# Reshaping a nanobody against an acidic patch on an HPt domain

A glutamate sat at the heart of this binding site, on a helix it shared with other acidic residues, a tyrosine, a few aliphatic side chains and a lysine. The target was an HPt domain-containing protein from Spirochaetota, possibly one domain of a longer chain, and the binder was a 119-residue nanobody. All structures and binding effects described here were predicted by computer, not measured.

Target sequence: MEHFDKIALIKRVKNNDSLLSKLIEIAKEDIPEDIKTLEIQFKNAEYSKMKETAHSIKGTGLNMSFDYLAEIALELEKINETEYNSIPELITSLKNEFALLLKEL

Starting nanobody: QVQLVESGGGLVQAGGSLRLSCAASGYTSDIYGMGWYRQAPGKERELVAGILRLTGITYYADSVKGRFTISRDNAKNTVYLQMNSLKPEDTAVYYCAAKDVFDSGYDYWGQGTQVTVSS

The predicted pose of the binder on its target:
């Protein structure tokens, strides 16, 4: 399982099905809102804020064992000024990764 | 400590191709991304292409899109840059670089390899 380590998440919530379902529903609401916020911040050239939002997405991804999502968010968090032309592609990748995650959740 | 060794540079005619290789060795488990940068005389070092280790997601400078392709062989801890349709403007020293996952993380750099494109 390359996009979502469900076994790791189940262990993290100690097989509590109600908690697992709640965490998944919260992530389904929070992650797309954060991606939207990050994209707006990029379009407004608010790069410091964009990196804070990327940090939050990375944190959520790591907590939910969405390792691929977290890696893309990490690159956006650490991106250098000389790499800013790559931000649109990384945002598209983040959106695409979340869409793939939805199919597995 | 991570060591990066580039190879594949040289002299090529405009319109030609080269393939660069970069092998990583040492403590590579914390490297999440690798890439290629270039520096022409009198210019700042600029990103050419990058690839993420886990996802395999690639990204490119606008000036090389459609002409250059970055790829990886995770078993060999190696990244490649296939450079097609080369132009004199691509003449530069090409550096392999790697990024680690730490907040104060280091960009690791190779020694660089010269690419010269003659008209």
């Amino acid at each position: 399982m390359e996009h979502f380590d469900k076994i790791a998440l189940i262990k993290r919530v100690k097989n509590n099905d109600s908690l697992l379902s709640k965490l998944i529903e919260i992530a389904k609401e929070d992650i797309p809102e954060d991606i939207k916020t990050l994209e707006i911040q990029f379009k407004n050239a608010e790069y410091s804020k964009m990196k804070e939002t990327a940090h939050s997405i990375k944190g959520t991804g790591l907590n939910m064992s969405f390792d691929y999502l977290a890696e893309i968010a990490l690159e956006l968090e650490k991106i250098n000024e000389t790499e800013y032309n790559s931000i649109p592609e990384l945002i598209t990748s983040l959106k695409n990764e979340f869409a793939l995650l939805l199919k597995e959740l | 400590q991570v060591q990066l060794v580039e190879s594949g540079g040289g002299l090529v005619q405009a319109g030609g191709s080269l393939r660069l290789s970069c092998a990583a060795s040492g403590y590579t488990s914390d490297i999440y991304g690798m890439g290629w940068y270039r520096q022409a005389p009198g210019k700042e070092r600029e990103l050419v292409a990058g690839i993420l280790r886990l996802t395999g997601i690639t990204y490119y400078a606008d000036s090389v899109k459609g002409r250059f392709t970055i790829s990886r062989d995770n078993a060999k801890n190696t990244v490649y840059l296939q450079m097609n349709s080369l132009k004199p403007e691509d003449t530069a020293v090409y550096y392999c670089a790697a990024k680690d996952v730490f907040d104060s993380g280091y960009d690791y750099w190779g020694q660089g390899t010269q690419v010269t494109v003659s008209s």

Residues are numbered sequentially along each chain, not by an antibody scheme.

That central glutamate was the target's E75. In the starting model it was met by the binder's Y32 from CDR1, L52 and Y59 from CDR2, and K99 from CDR3. Elsewhere, CDR2 lay against the target's D67, Y68, E71 and I72, CDR3 reached its K78, and the framework touched its E83 and E89.

Each mutant was built on, and compared with, the best design so far, called the template. All substitutions were in the binder.

## 1. L52R/D100W

L52R/D100W was predicted to be very damaging. In the template, L52 lay against the target's E71 and E75, while D100 formed a salt bridge and a backbone hydrogen bond with the target's K78. Arginine might seem a natural partner for glutamates, and tryptophan can stack on lysine, but the mutant could not be placed reliably on the target. Either larger side chain may have been hard to accommodate.

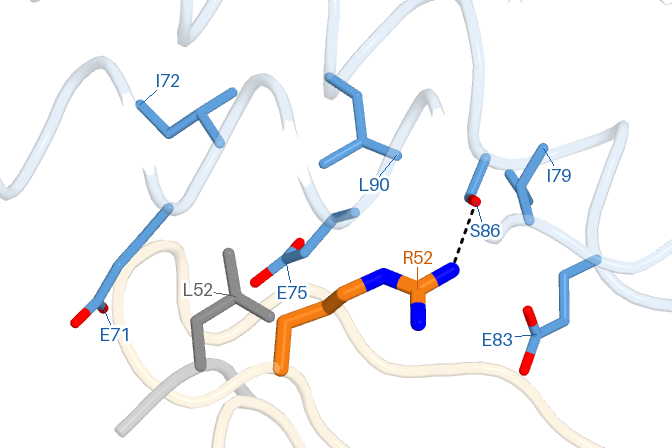
L52R near target residues including E71, I72 and E75, with the old side chain in gray, the new one in orange and the target's residues in blue. The close-ups each come from a single predicted structure, whose polar contacts are dashed; the text follows the consensus of the predictions, so the two can differ.

## 2. L52R/L54Y

The L52R/L54Y mutant was far less likely to bind, by the model. L54 had rested on the target's D67 and Y68, with its backbone hydrogen-bonded to E71. No dependable binding mode emerged, so the new contacts could not be read. Enlarging two neighboring CDR2 side chains may have crowded the helix.

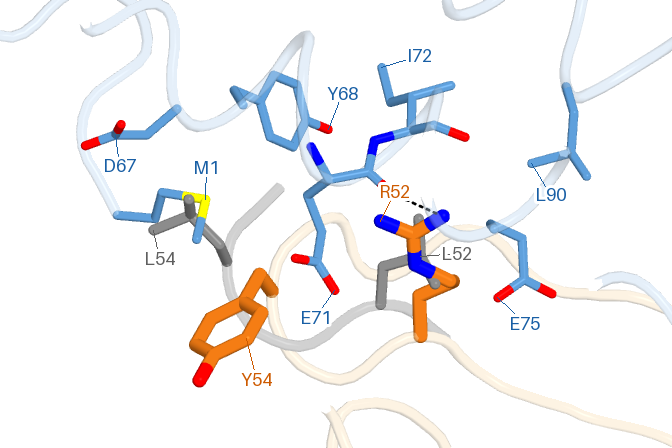
L52R/L54Y with the target's D67, Y68, E71 and E75 among the residues drawn.

## 3. I57V/D103G

I57V/D103G was predicted to be advantageous. Valine kept isoleucine's contacts with the target's I72 and S93. D103 had no consistent partner, whereas G103 made a backbone hydrogen bond to the target's K78.

Neighboring contacts changed too. The binder's V101 left the target's L74 and gained a backbone hydrogen bond to K78, while D100 lost its bonds to that lysine. The binder's Y106 gained a hydrogen bond to E83, and its Y59 settled against E75. Glycine's flexibility may have let CDR3 turn its backbone toward K78, although neither substitution was tested alone. This mutant became the template.

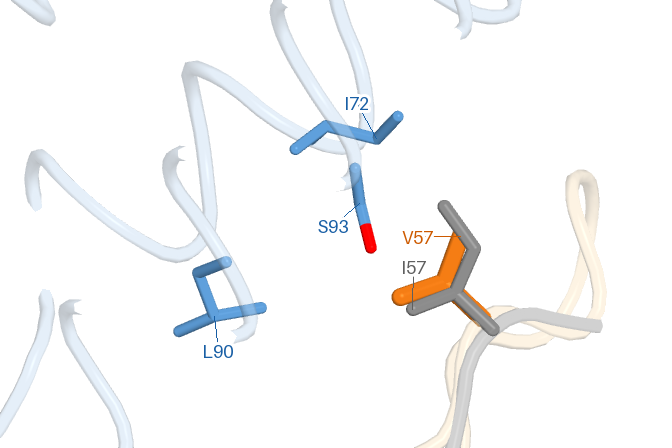
I57V beside the target's I72, L90 and S93.

## 4. D100Y/Y106L

For D100Y/Y106L, the predicted effect was strongly negative. D100 now only grazed the target's K78, but Y106 both leaned on and hydrogen-bonded to the target's E83. Leucine has no hydroxyl to make that bond, and a ring at position 100 could have disturbed the loop. With no convincing complex modelled, these explanations could not be separated.

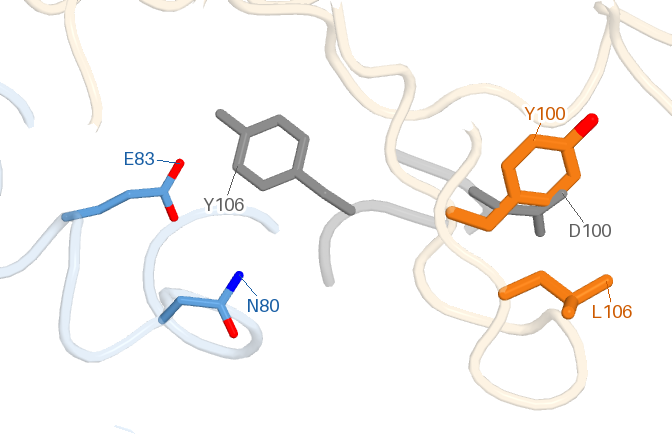
D100Y/Y106L laid onto the template's pose, with the target's N80 and E83.

## 5. L52R/V57T

L52R/V57T was predicted to bind much more weakly. The template's L52 touched the target's E71, I72 and E75, and its V57 touched I72 and S93. Threonine is shaped like valine but is polar, so both substitutions removed hydrophobic cover from I72. That may explain why the mutant found no reliable position, though arginine's length could also have mattered.

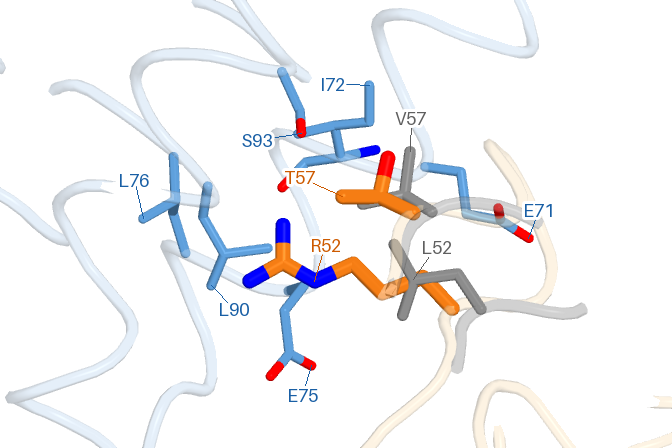
L52R/V57T overlaid on the template's pose, near the target's E71, I72, E75 and S93.

## 6. R53L/T55S

R53L/T55S was more likely to bind, by the model. Position 53 only brushed the target's E71, as either arginine or leucine. S55 kept threonine's side-chain and backbone hydrogen bonds to E71 and its contact with the target's Y68, but no longer pressed against E71 or I72. The binder's Y59 also stopped packing against E75, while keeping its hydrogen bond.

Threonine's methyl group thus appeared dispensable, but the contacts did not explain the gain. Both substitutions were carried into the new template.

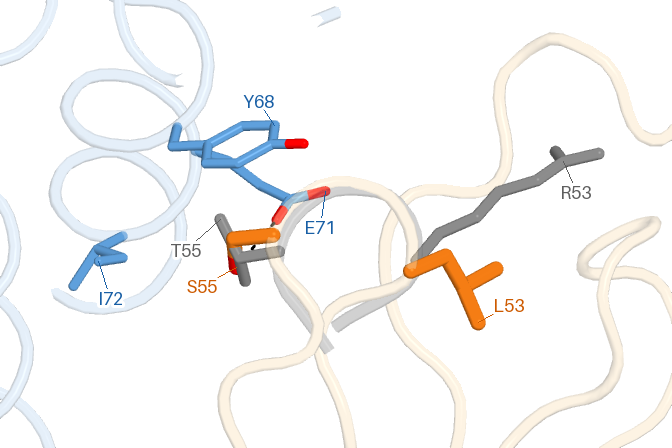
R53L/T55S with the target's Y68, E71 and I72.

## 7. L52D/Y59R

The predicted effect of L52D/Y59R was negative, and large. Y59 had hydrogen-bonded to the target's E75 and lain across its S86, E89 and L90. Arginine gave up that aromatic surface, while aspartate at 52 brought a negative charge to a position flanked by the target's E71 and E75. Repulsion was plausible, but the modelled complex was too uncertain to show it.

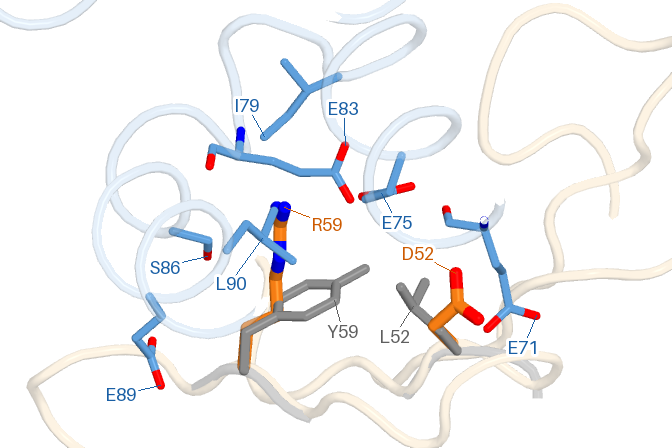
L52D/Y59R laid onto the template's pose, with target residues including E71, E75, E89 and L90.

## 8. L52V/V57K

By the model, L52V/V57K was much less likely to bind. Both original side chains touched the target's I72. Valine kept position 52 hydrophobic but shortened its reach, and lysine put a long, charged group where a compact one had met I72 and S93. Either could have spoiled the fit, and no trustworthy arrangement was found.

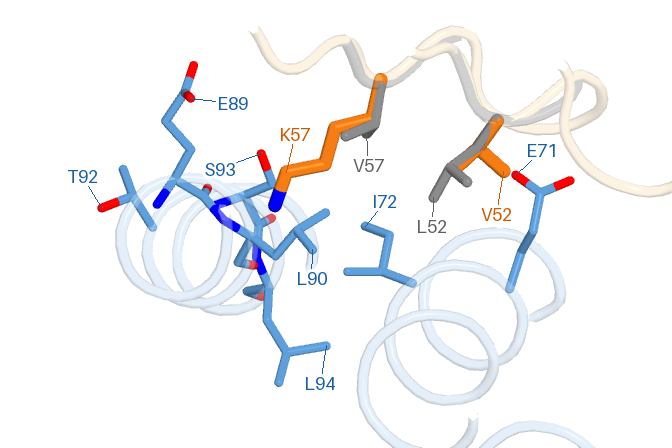
L52V/V57K superimposed on the template's pose, near the target's E71, I72, L90 and S93.

## 9. S55G/Y59F

S55G/Y59F was predicted to be tolerated, with little change either way. G55 lost serine's side-chain hydrogen bond to the target's E71 and its contact with Y68, but kept the backbone bond, and the binder's L53 gained its own backbone bond to E71. F59 lost the hydrogen bond to the target's E75 yet still covered S86, E89 and L90.

Neither hydroxyl seemed essential, perhaps because the backbone and the ring did most of the work. The template was kept.

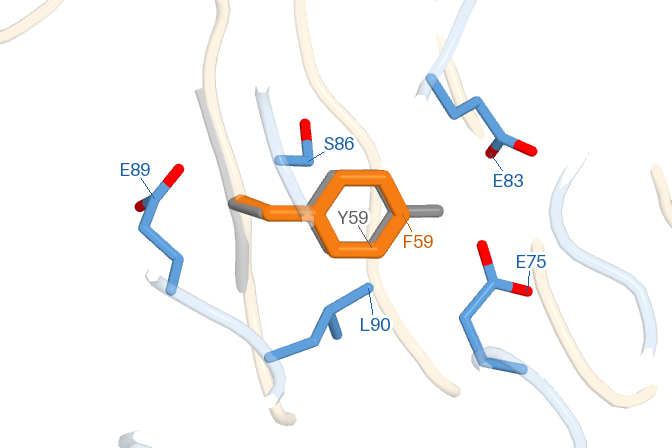
Y59F beside the target's E75, E83, S86, E89 and L90.

## 10. L52F/S55G

L52F/S55G was predicted to be severely damaging. The contacts of L52 with the target's E71, I72 and E75, and of S55 with Y68 and E71, gave way to no well-defined interface. Because S55G had been tolerated alongside Y59F, suspicion fell mainly on F52, whose rigid ring may not have fitted leucine's space.

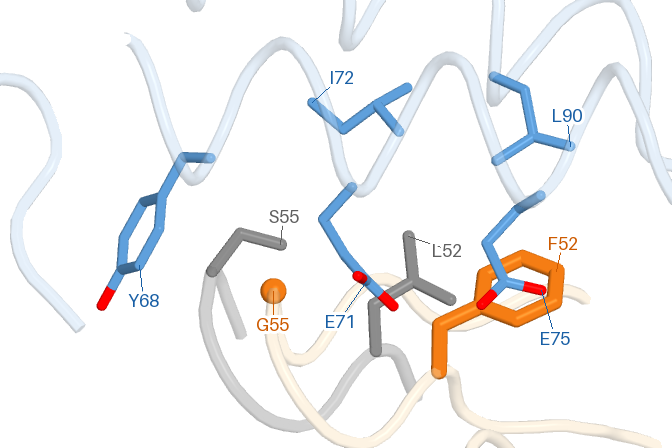
L52F/S55G with the target's Y68, E71, I72, E75 and L90.

## 11. Y32S/Y106F

Y32S/Y106F had a strongly negative predicted effect. Y32 had spanned the target's L74, E75 and K78 and hydrogen-bonded to E75, whereas serine scarcely reached E75. F106 stayed against the target's E83 but could not hydrogen-bond to it.

The nanobody also moved. Its L52 left the target's E71 and I72 for L90, its L47 slid from E83 to T82, and its L54 came against E71. The tyrosines may have helped fix its orientation.

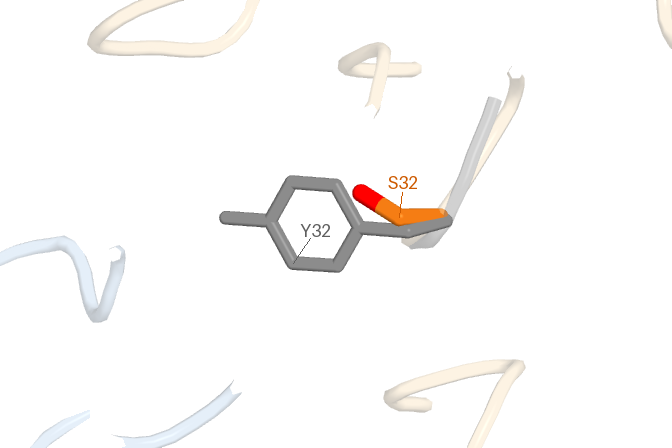
Y32S, with the old binder laid onto the new pose and no target residue close enough to be drawn.

## 12. Y32R/L54Y

Y32R/L54Y was predicted to bind far more weakly. R32 formed a salt bridge with the target's E75 but lost tyrosine's packing along L74, E75 and K78. Y54 kept leucine's contacts and added packing against the target's E71, while the binder's V101 lost its backbone bond to K78. The salt bridge apparently could not replace the ring's broad contact, although Y54 may have carried a cost of its own.

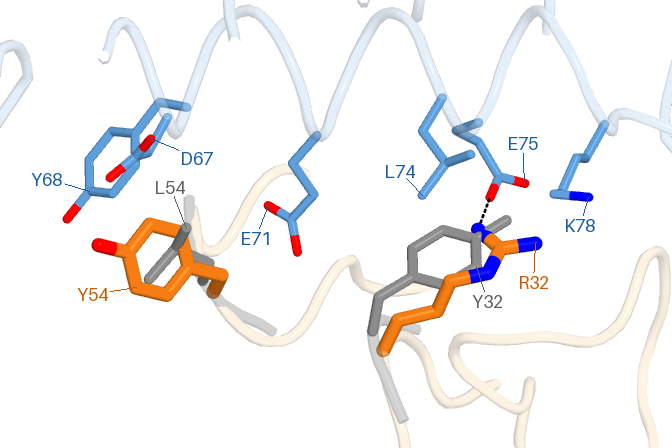
Y32R/L54Y with the target's D67, Y68, E71, L74, E75 and K78.

## 13. Y32H/L52N

The model made Y32H/L52N far less likely to bind. Histidine kept a ring at 32, but a smaller and more polar one, and asparagine is a polar residue of roughly leucine's size. Both original side chains had packed against the target's E75. No credible complex resulted, suggesting that approximate shape was not enough at one or both positions.

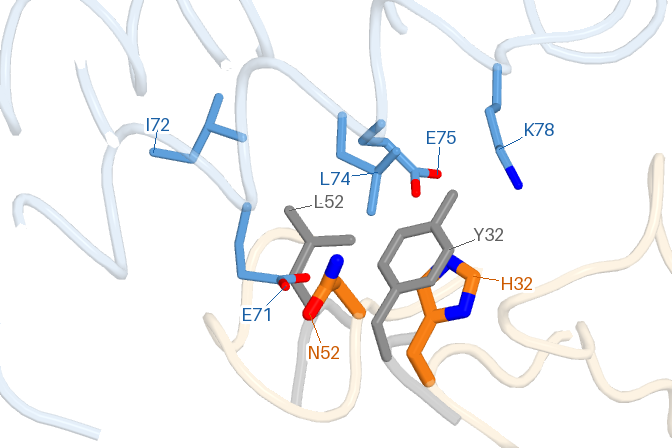
Y32H/L52N near the target's E71, I72, L74, E75 and K78.

## 14. L54Y/Y59V

L54Y/Y59V was predicted to be highly damaging, and its placement on the target was uncertain. Valine lacked the ring that, as tyrosine or phenylalanine, had covered the target's S86, E89 and L90. Losing that surface was a plausible cause. However, every mutant with tyrosine at 54, beside the target's D67 and Y68, had also fared badly.

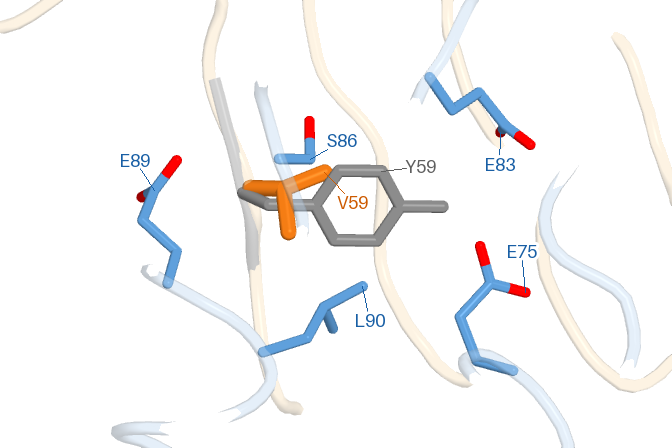
Y59V laid onto the template's pose, with the target's E75, E83, S86, E89 and L90.

## 15. F102I/G103A

The predicted effect of F102I/G103A was about neutral. Position 102 only skimmed the target's K78 before and after, and A103 preserved the backbone hydrogen bond to it. The binder's V101 regained contact with the target's L74, and its L54 touched M1. Glycine was therefore not uniquely suited to 103, where a small, uncharged residue seemed sufficient. The template stayed unchanged.

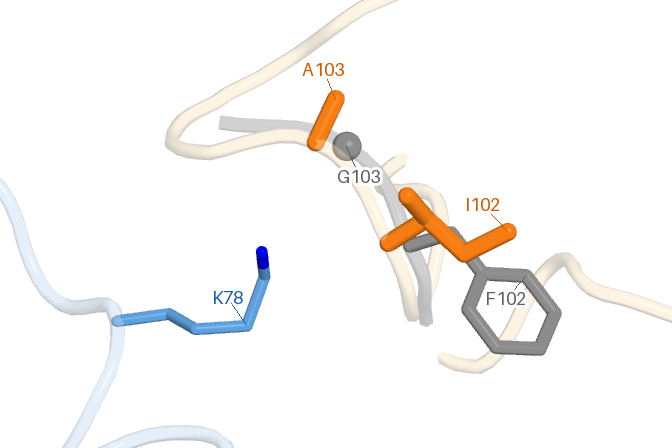
F102I/G103A beside the target's K78.

## 16. L52F/S104N

Much weaker binding was predicted for L52F/S104N. F52 still touched the target's E75, but traded E71 and I72 for I79, E83 and L90 as the nanobody shifted. The binder's Y32 lost its hold on E75 and its L47 left E83, while its L54 picked up contacts with M1, E71 and E75.

S104 had only brushed the target's K78, and N104 had no regular partner. The likelier reading was that the ring at 52 found room by displacing the interface.

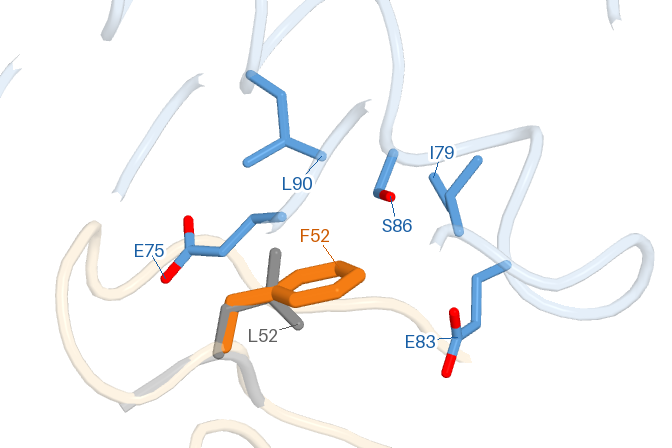
L52F, with the old binder laid onto the new pose, near the target's E75, I79, E83, S86 and L90.

## 17. L52G/S104N

L52G/S104N was predicted to be very damaging as well. Glycine removed the side chain that had lain against the target's E71, I72 and E75, and the model settled on no clear binding mode. A hollow in the interface or a looser CDR2 could account for this. N104, near the target's K78, was never tested alone and could not be cleared.

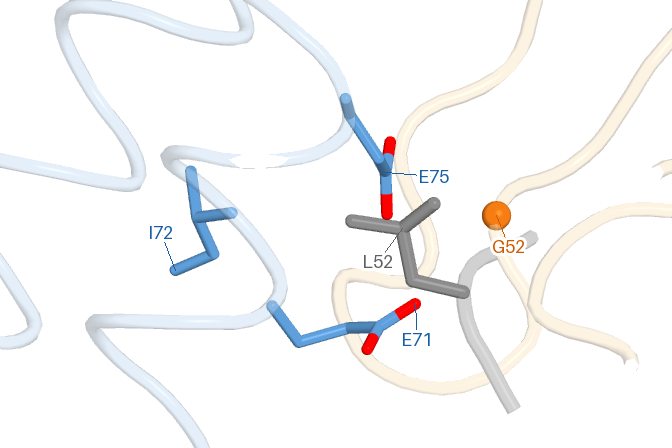
L52G with the target's E71, I72 and E75.

## The final design

The best design was mutant 6, which carried R53L/T55S/I57V/D103G relative to the start. It was predicted to bind much more tightly than the starting nanobody, and its interface was modelled with confidence.

Final nanobody: QVQLVESGGGLVQAGGSLRLSCAASGYTSDIYGMGWYRQAPGKERELVAGILLLSGVTYYADSVKGRFTISRDNAKNTVYLQMNSLKPEDTAVYYCAAKDVFGSGYDYWGQGTQVTVSS

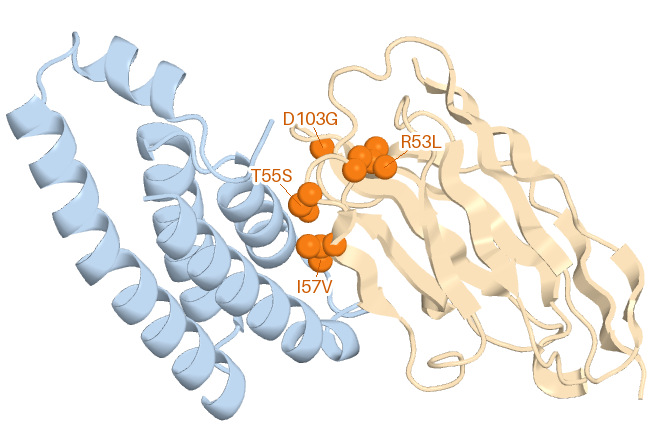
The whole final complex, with the target in pale blue, the binder in pale orange and the side chains that differ from the start as orange spheres.

## What this target wants from a binder

Although the site was acidic, the predictions favored close-fitting hydrophobic and aromatic side chains around the target's E75. They favored leucine at binder position 52, against E71, I72 and E75, and tyrosine at 32, along L74, E75 and K78. Every mutant that changed either fared much worse, though always with a second substitution present. Position 59 appeared to need an aromatic ring over the target's S86, E89 and L90, with the hydroxyl optional.

The favored CDR2 also had leucines at 53 and 54, a small residue at 55 with its backbone bonded to the target's E71, and valine at 57 against I72. In CDR3, glycine or alanine at 103 offered its backbone to the target's K78, and Y106 hydrogen-bonded to E83. The binder's K99 paired with E75 and E83, and its K65 with E89, but neither lysine was varied.

The predictions argued against resizing position 52 or making it polar, removing the rings at 32, 59 or 106, and putting large aromatics at 54 or 100. Above all, they gave no support to replacing a well-packed side chain with arginine or lysine simply because a glutamate was nearby.